The starting design was an 81-residue minibinder, modelled with its beta sheet lying against acetolactate synthase from Roseobacteraceae. All structures and binding changes described here were computer predictions, not laboratory measurements.

Target sequence: MSVAVIMPDAGGAFHQNASVQDVPSGQVIELFEVLIDQVGEEVWLRFRFLALGIGRDAFDLSFAQVESDFEHLCNTVALPYMRQYSLETDVISIAMLDRPLEFGASDSEATQYVEAFRVVDGACAWKDLW

Starting design: MSEIEKLLEEAIEELKEIVREHPDQDNMQVFSEGPDGFFEIIFRVIEITEDTIKVKALIMLYDKNKEYLASFKVEETVEKQ

Co-folded model of the target and the binder:
Amino acid sequence: MSVAVIMPDAGGAFHQNASVQDVPSGQVIELFEVLIDQVGEEVWLRFRFLALGIGRDAFDLSFAQVESDFEHLCNTVALPYMRQYSLETDVISIAMLDRPLEFGASDSEATQYVEAFRVVDGACAWKDLW
Amino acid sequence: MSEIEKLLEEAIEELKEIVREHPDQDNMQVFSEGPDGFFEIIFRVIEITEDTIKVKALIMLYDKNKEYLASFKVEETVEKQ
């Protein structure tokens, strides 16, 4: 498995806007990691967000309560990131984690939600993973 | 039985266990390790009956060296405990 980490804040103008996102649910959410991952024949860009409120011992926000945030983050964070770094991908993955886990780490206490998108006509379109 | 078939069986059993442990979750992402490798499981609940929970899942399989092997889209029915 070849997973490349692309840090969202290596300095400069992009760094200044990466700390907190304004999302429809109103939850506090912050991008903390971007990965390029090869999944079979598909290139995935994985945008991983820290969303402390979805934790069972925090606010226990359900997937339904935060569901509208995924498309918002894809359009307002992922697409600008891809344009800035001239990235192209088959799949954009938006993940919410209640704690900063290393990618691929197993933690039975952690809460993680994910949705996937592809770019259609310059906008994120939901991709059925199933 | 091939390496991939063994891993898939392990991942499907893990999926069923997760669904039993989290009957209130209708969407989850889990990364887990089995005896023969690693797997990422993303599932959604599509139907709940009196006795069962039905899910769709994307399962991504990796070997012990974390090298990608295969992906499967599965549908599973899990008995409620």
């Amino acid at each position: 498995m070849s997973v490349a980490v692309i840090m969202p804040d290596a300095g400069g103008a992009f760094h200044q806007n990466a700390s907190v996102q304004d999302v429809p649910s109103g939850q506090v959410i912050e991008l903390f990691e971007v990965l390029i991952d090869q999944v079979g024949e598909e290139v995935w860009l994985r945008f991983r967000f820290l969303a402390l409120g979805i934790g069972r011992d925090a606010f226990d926000l359900s997937f339904a309560q935060v569901e509208s945030d995924f498309e918002h983050l894809c359009n307002t964070v992922a697409l600008p990131y891809m344009r800035q770094y001239s990235l192209e991908t088959d799949v954009i993955s938006i993940a919410m984690l209640d704690r900063p886990l290393e990618f691929g780490a197993s933690d039975s206490e952690a809460t993680q939600y994910v949705e996937a998108f592809r770019v259609v006509d310059g906008a994120c379109a939901w991709k059925d993973l199933w | 039985m091939s390496e991939i078939e063994k891993l898939l069986e392990e991942a499907i059993e893990e999926l069923k266990e997760i669904v039993r442990e989290h009957p209130d979750q209708d969407n989850m992402q889990v990364f887990s390790e089995g005896p023969d490798g690693f797997f990422e499981i993303i599932f959604r609940v599509i139907e709940i009956t009196e006795d069962t929970i039905k899910v769709k899942a994307l399962i991504m399989l990796y070997d012990k060296n974390k090298e990608y092997l295969a992906s499967f889209k599965v549908e599973e029915t899990v008995e409620k405990q």

On the binder's first strand, Gln29 paired backbones with target Gln112, and Phe31 lay against target Phe103 and Gly104. On the second, Glu40 and Arg44 formed salt bridges with target Arg46 and Glu115, respectively. Binder Ile42, Lys56, Leu58 and Lys73 gathered around the target's terminal Leu129 and Trp130, while binder Met60 and Tyr68 covered the patch around target Val39.

Step 1 was Ala57Tyr + Tyr62Met, both on the binder's third strand. Ala57 had grazed target Trp130, and Tyr62 had grazed target Asp37 and Arg46. With this pair, the binder ended up binding worse in the prediction. No reliable bound pose emerged, so contacts could not explain the loss or assign it to either substitution. The starting sequence remained the working design.

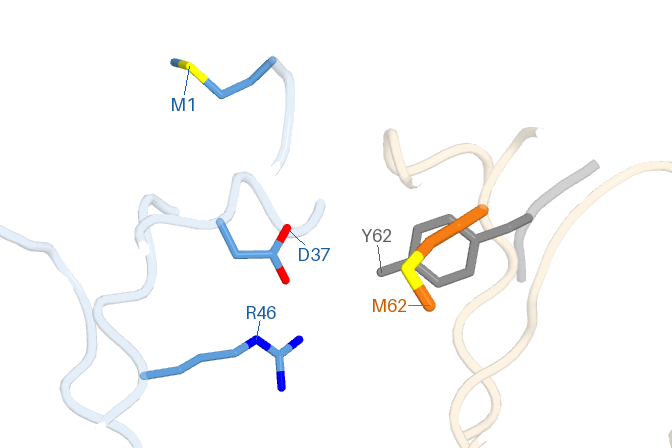
Tyr62Met near target Met1, Asp37 and Arg46, with the old side chain gray, the new one orange and target residues blue. Here and below, any dashes link polar atoms that lie close in one sampled model; some don't hold up in repeat predictions, and the text doesn't count them.

Step 2 was Glu40Arg + Ala57Lys + Lys73Arg. Glu40 had paired with target Arg46, while Lys73 had rested on target Trp130 and Ala57 had just reached it. Against the working design, the trio likely lost on binding by a wide margin and was dropped. The variant could not be placed with confidence. Turning a salt bridge into a meeting of positive charges was a plausible cause, though it was not isolated.

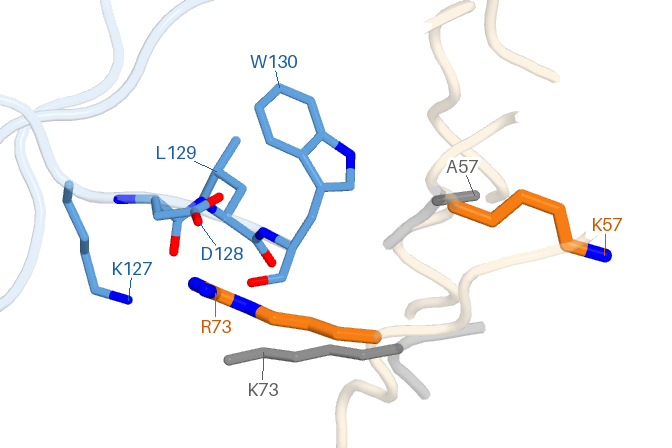
Lys73Arg and Ala57Lys, overlaid on the earlier pose, near target Lys127, Asp128, Leu129 and Trp130.

Step 3, Phe31Tyr, added a hydroxyl to the ring lying on target Phe103 and Gly104. Computed binding was essentially unaltered, and Phe31 stayed. Tyrosine kept that packing but lost the position's backbone hydrogen bond to target Ser106. Binder Gln29 also lost its backbone pairing, and target Leu129 traded binder Ile42 and Leu58 for Lys73. Retaining an aromatic ring probably made the change tolerable.

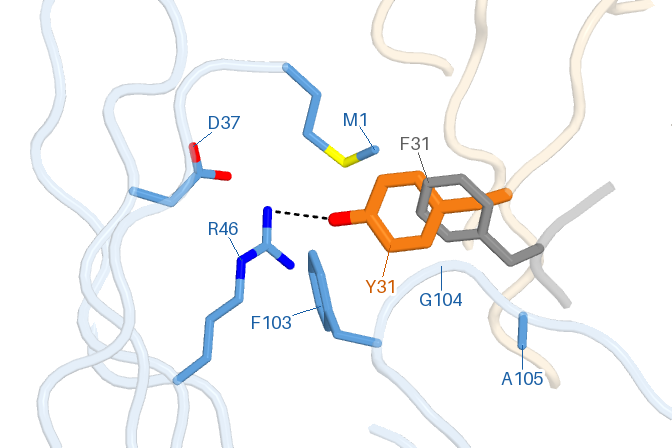
Phe31Tyr with target Phe103, Gly104, Ala105 and nearby residues.

Step 4 was His22Arg + Met28Asn + Gln29Leu. In a binder loop, His22 and Met28 had brushed target Arg56 and Gln112, respectively, while Gln29 had lain against target Gln112 and Val114. The combination strengthened predicted binding and became the working design. Arg22 hydrogen-bonded to target Thr111 and leaned on target Arg56 despite their like charges. Asn28 made only faint contacts. Leu29 preserved the backbone pairing and packing, and its nonpolar side chain may have suited target Val114 better, but no single substitution could be credited.

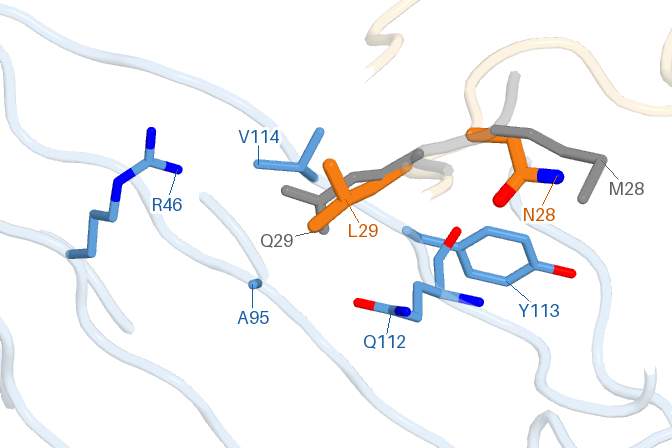
Gln29Leu and Met28Asn beside target Gln112, Tyr113 and Val114.

Step 5 was Arg22His + Asn27Ala + Asn28Leu. Arg22 had engaged target Arg56 and Thr111, and Asn28 had skimmed target Gln112 and Tyr113. Asn27 had touched target Phe63 and hydrogen-bonded to target Glu115 and the Val114 backbone. What this set produced was about the same predicted binding, so it was not kept. The loop's hydrogen bonds disappeared, but Leu28 met target Val114, binder Phe38 met target Phe103 and Gly104, and binder Arg44 met target Trp126. New packing may have offset the polar losses.

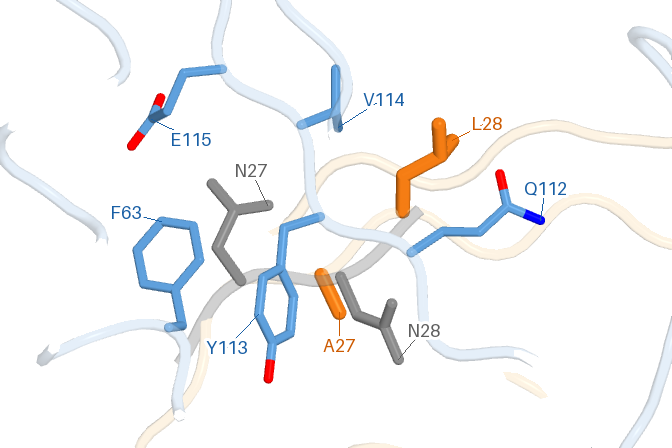
Asn27Ala and Asn28Leu with target Phe63 and Gln112 through Glu115.

Step 6 was Lys56Leu + Tyr62Arg, on the third strand. Lys56 had rested against target Trp130, and Tyr62 had scarcely reached target Asp37 and Arg46. The binder ended up with better predicted binding, and both substitutions were carried forward. Leu56 stayed on the tryptophan, now offering a wholly nonpolar surface. Arg62 formed a salt bridge with target Asp37 and a hydrogen bond with target Ser2, although it sat near the target's positive Arg46. Either change, or both, could have supplied the gain.

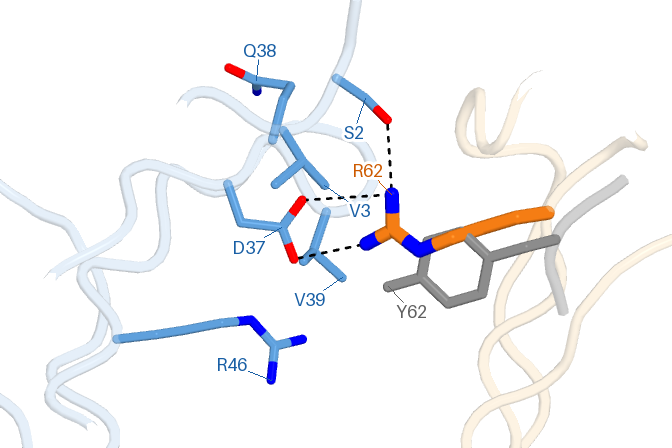
Tyr62Arg among target residues including Ser2, Asp37 and Arg46.

Step 7, Ala57Glu, placed an acid at a third-strand position in marginal contact with target Trp130. Against the working design, it likely won on binding and was adopted. Glu57 still only grazed that tryptophan, so the contacts did not explain the improvement.

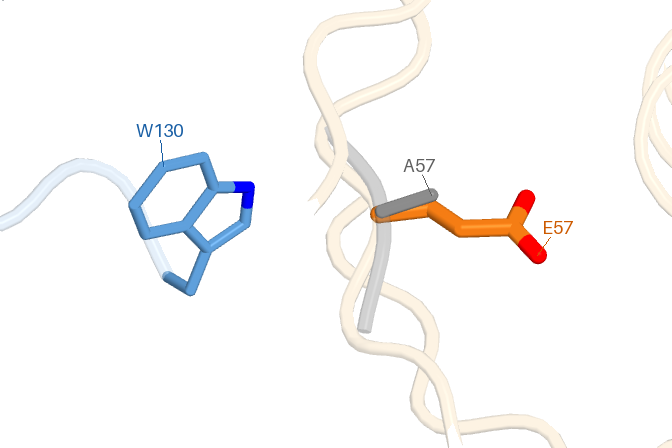
Ala57Glu near target Trp130.

Step 8 was Ser32Leu, on the first strand, where serine had lightly touched target Ser106. Computed binding was tighter, and Leu32 joined the working design. The leucine itself made little contact. However, binder Phe31 gained packing with target Ala105 and Gln112, and binder Leu29 recovered a backbone pairing with target Gln112 that had lapsed. Binder Asp26 left target Ser62, and binder Ile42 lost a hydrogen bond to target Trp130. The benefit may have been indirect, through better seating of the first strand.

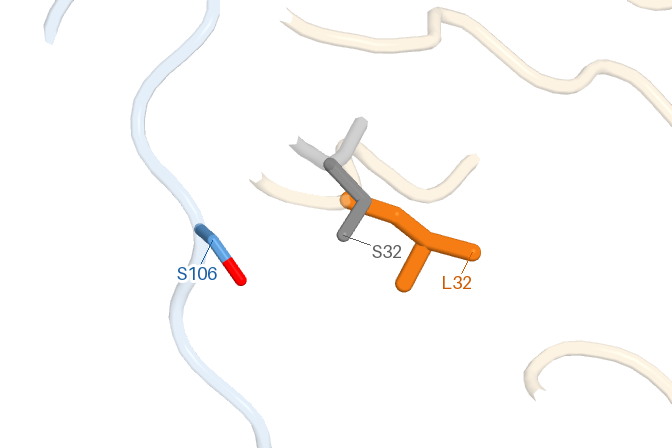
Ser32Leu near target Ser106.

Step 9 was Glu33Lys + Leu58Phe. Glu33, on the first strand, had brushed target Ser106, and Leu58, on the third, had sat against target Leu129 and Trp130. The pair left predicted binding about unchanged and was set aside. Lys33 remained peripheral. Phe58 reached target Trp44 as binder Met60 lost it, suggesting an even exchange of hydrophobic contact.

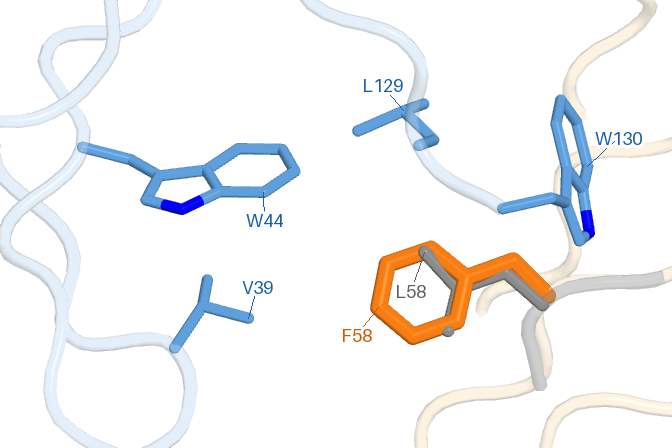
Leu58Phe with target Val39, Trp44, Leu129 and Trp130.

Step 10 was Phe31Arg. By then the ring lay against target Phe103, Gly104, Ala105 and Gln112. What the substitution produced was far weaker predicted binding, and Phe31 was retained. Arg31 held on to the first two partners and the backbone bond to target Ser106, but lost the other two. Binder Leu29, Phe38 and Lys66 also lost packing, although binder Arg44 regained its salt bridge with target Glu115. Since tyrosine had been tolerated, this site appeared to prefer an aromatic ring to a flexible cation.

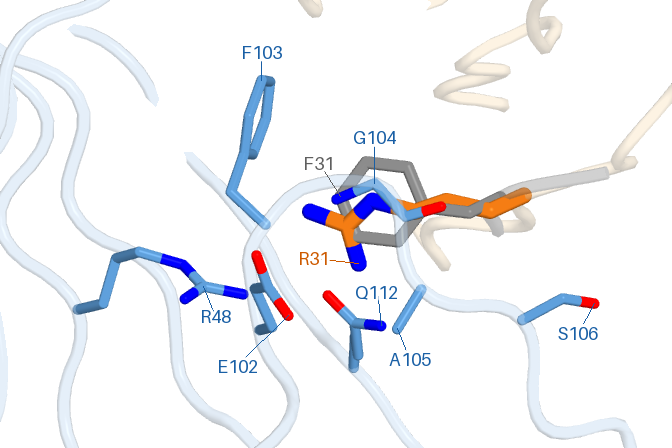
Phe31Arg with target Arg48, Glu102 through Ser106, and Gln112.

Step 11 was Leu58Phe alone, replacing the leucine on target Leu129 and Trp130. In the prediction, the binder ended up binding about as well as before, and Leu58 stayed. The larger ring added target Val39 and Trp44, but binder Met60 again lost the latter. The two binder side chains seemed to compete for one surface.

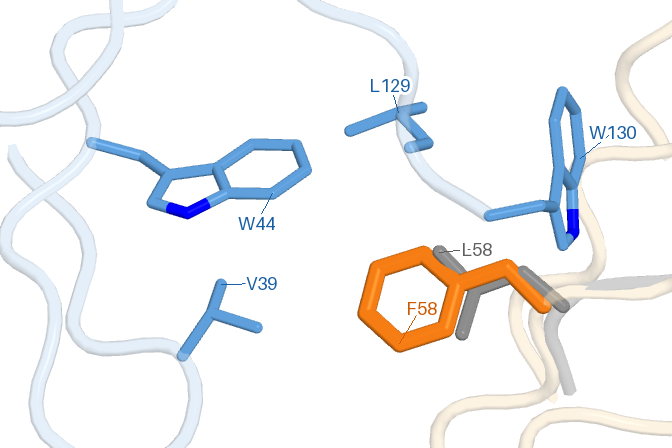
Leu58Phe beside target Val39, Trp44, Leu129 and Trp130.

Step 12 was Lys66Gly. This loop lysine had lain along target Glu102 and Phe103, forming a salt bridge with the former and a hydrogen bond to the latter's backbone. Against the working design, the substitution likely tied on binding and was not adopted. Gly66 kept only a faint touch on target Phe103. Perhaps the lysine's interactions had only just repaid the cost of shedding water and ordering a long side chain.

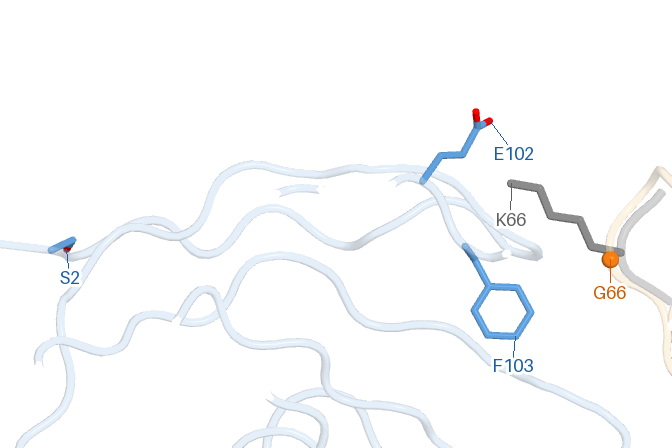
Lys66Gly with target Ser2, Glu102 and Phe103.

Step 13 was Tyr68Thr, in the same loop, where the ring had covered target Val39 and Gly40. Computed binding was weaker, so Tyr68 stayed. Thr68 merely skimmed target Ser2 and Gln38. Binder Met60 came away from target Val39 and Trp44, and binder Lys66 lost packing on target Glu102, while binder Asn27 gained contacts with target Val114 and Trp130. Threonine was probably too small to cover the patch and support the neighboring packing.

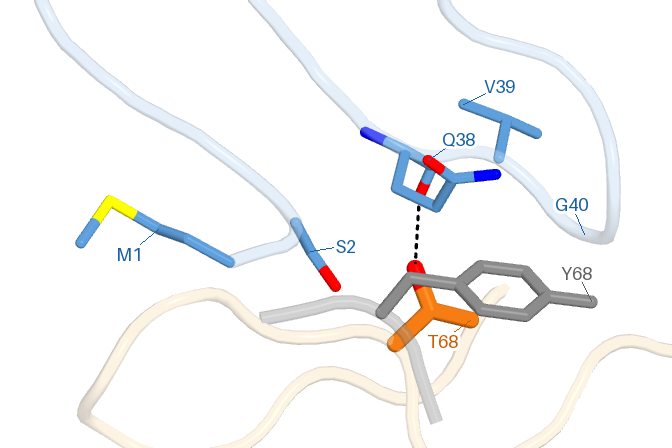
Tyr68Thr with target Met1, Ser2, Gln38, Val39 and Gly40.

Step 14, Leu58Phe + Lys66Gly, changed both the leucine on target Leu129 and Trp130 and the lysine on target Glu102 and Phe103. It left modelled binding roughly unchanged, and the working design stood. Phe58 again took over target Trp44 from binder Met60, Gly66 made little contact, and binder Tyr68 added target Gln38. The two individually neutral substitutions showed no sign of cooperating.

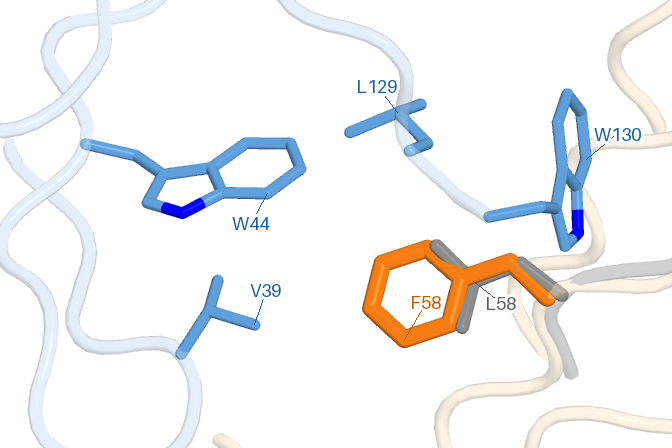
Leu58Phe among target Val39, Trp44, Leu129 and Trp130.

Step 15, Asn27Gln, lengthened a loop side chain that was then resting on target Thr111. What it produced was much the same predicted binding, and it was not kept. Gln27 only brushed target Tyr113. This position had changed partners between models, suggesting that no particular contact there was essential.

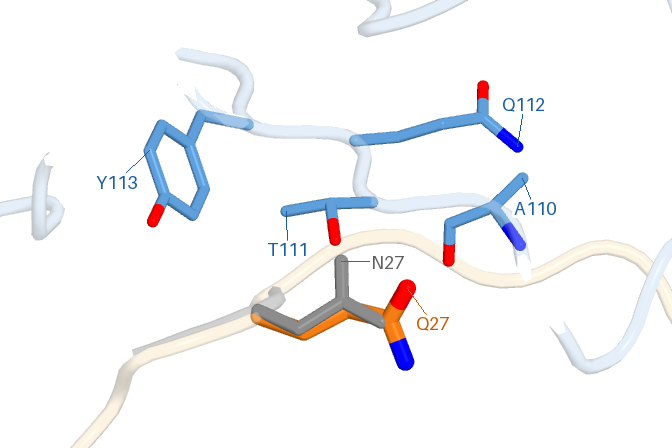
Asn27Gln near target Ala110, Thr111, Gln112 and Tyr113.

Step 16 was Glu47Gly + Leu58Phe. Glu47, on the second strand, had no consistent partner on the target, and Leu58 had remained on target Leu129 and Trp130. The binder ended up with similar predicted binding, so neither substitution was taken. Gly47 also lacked a stable contact, and Phe58 once more replaced binder Met60 on target Trp44, apparently without net benefit.

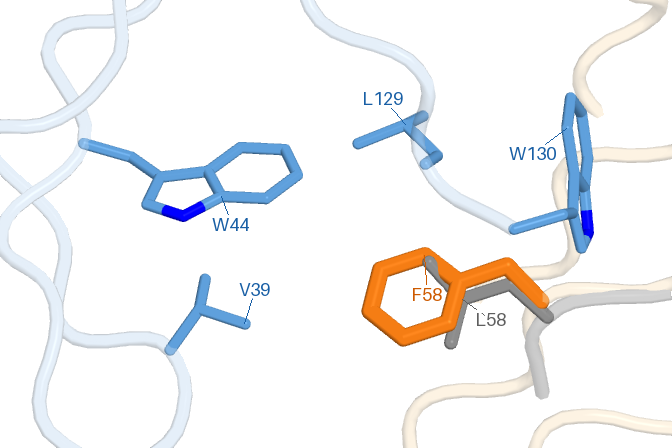
Leu58Phe shown with target Val39, Trp44, Leu129 and Trp130.

Step 17 was Asp26Tyr + Leu32Lys + Arg44Trp. The loop residue Asp26 had touched target Phe63, Leu32 had grazed target Ser106, and Arg44 had lain against target Trp126 and Trp130. Against the working design, the trio likely lost heavily on binding and was discarded. No trustworthy pose was available to explain why. A bulky ring might have crowded the target's tryptophans, but any of the substitutions could have contributed.

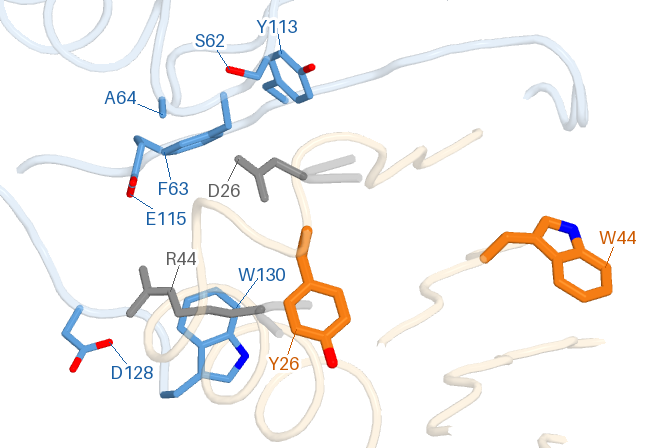
Arg44Trp and Asp26Tyr, overlaid on the earlier pose, with target residues including Phe63, Glu115 and Trp130.

The best design overall was the one reached at step 8, carrying His22Arg + Met28Asn + Gln29Leu + Ser32Leu + Lys56Leu + Ala57Glu + Tyr62Arg. Its interface was confidently modelled, and its predicted binding was far better than that of the start.

Final design: MSEIEKLLEEAIEELKEIVRERPDQDNNLVFLEGPDGFFEIIFRVIEITEDTIKVLELIMLRDKNKEYLASFKVEETVEKQ

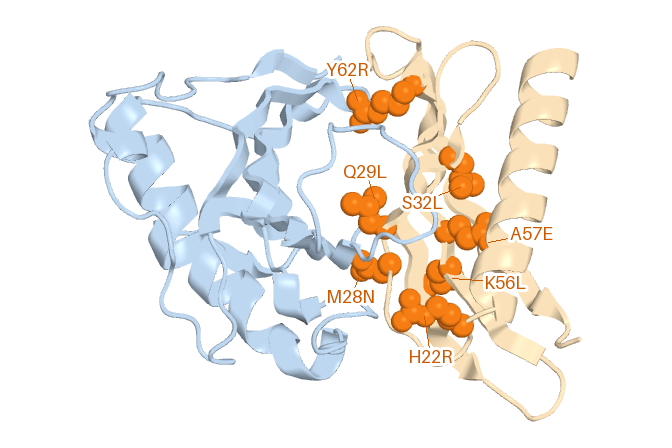
The whole final complex, with the target pale blue, the binder pale orange and side chains that differ from the start as orange spheres.

Taken together, the predictions favored a binder that paired backbones with target Gln112 through Asn28 and Leu29, and laid an aromatic ring at position 31 on target Phe103 and Gly104. They favored nonpolar cover for target Leu129 and Trp130, supplied by binder Ile42, Leu56 and Leu58, and for the target's Val39 patch, supplied by binder Met60 and the large ring of Tyr68. In the best model, binder Glu40, Arg62 and Arg22 met opposite charges at target Arg46, Asp37 and Asp60, respectively, though none was tested alone. Binder Leu32 and Glu57 each improved predicted binding despite minimal contact.

The predictions gave no reward for phenylalanine at binder position 58 or glutamine at 27, and tolerated glycine at 66. They argued against arginine at 31 and threonine at 68, and, less directly because other substitutions came along, against reversing the charge of binder Glu40 or replacing binder Arg44 with tryptophan.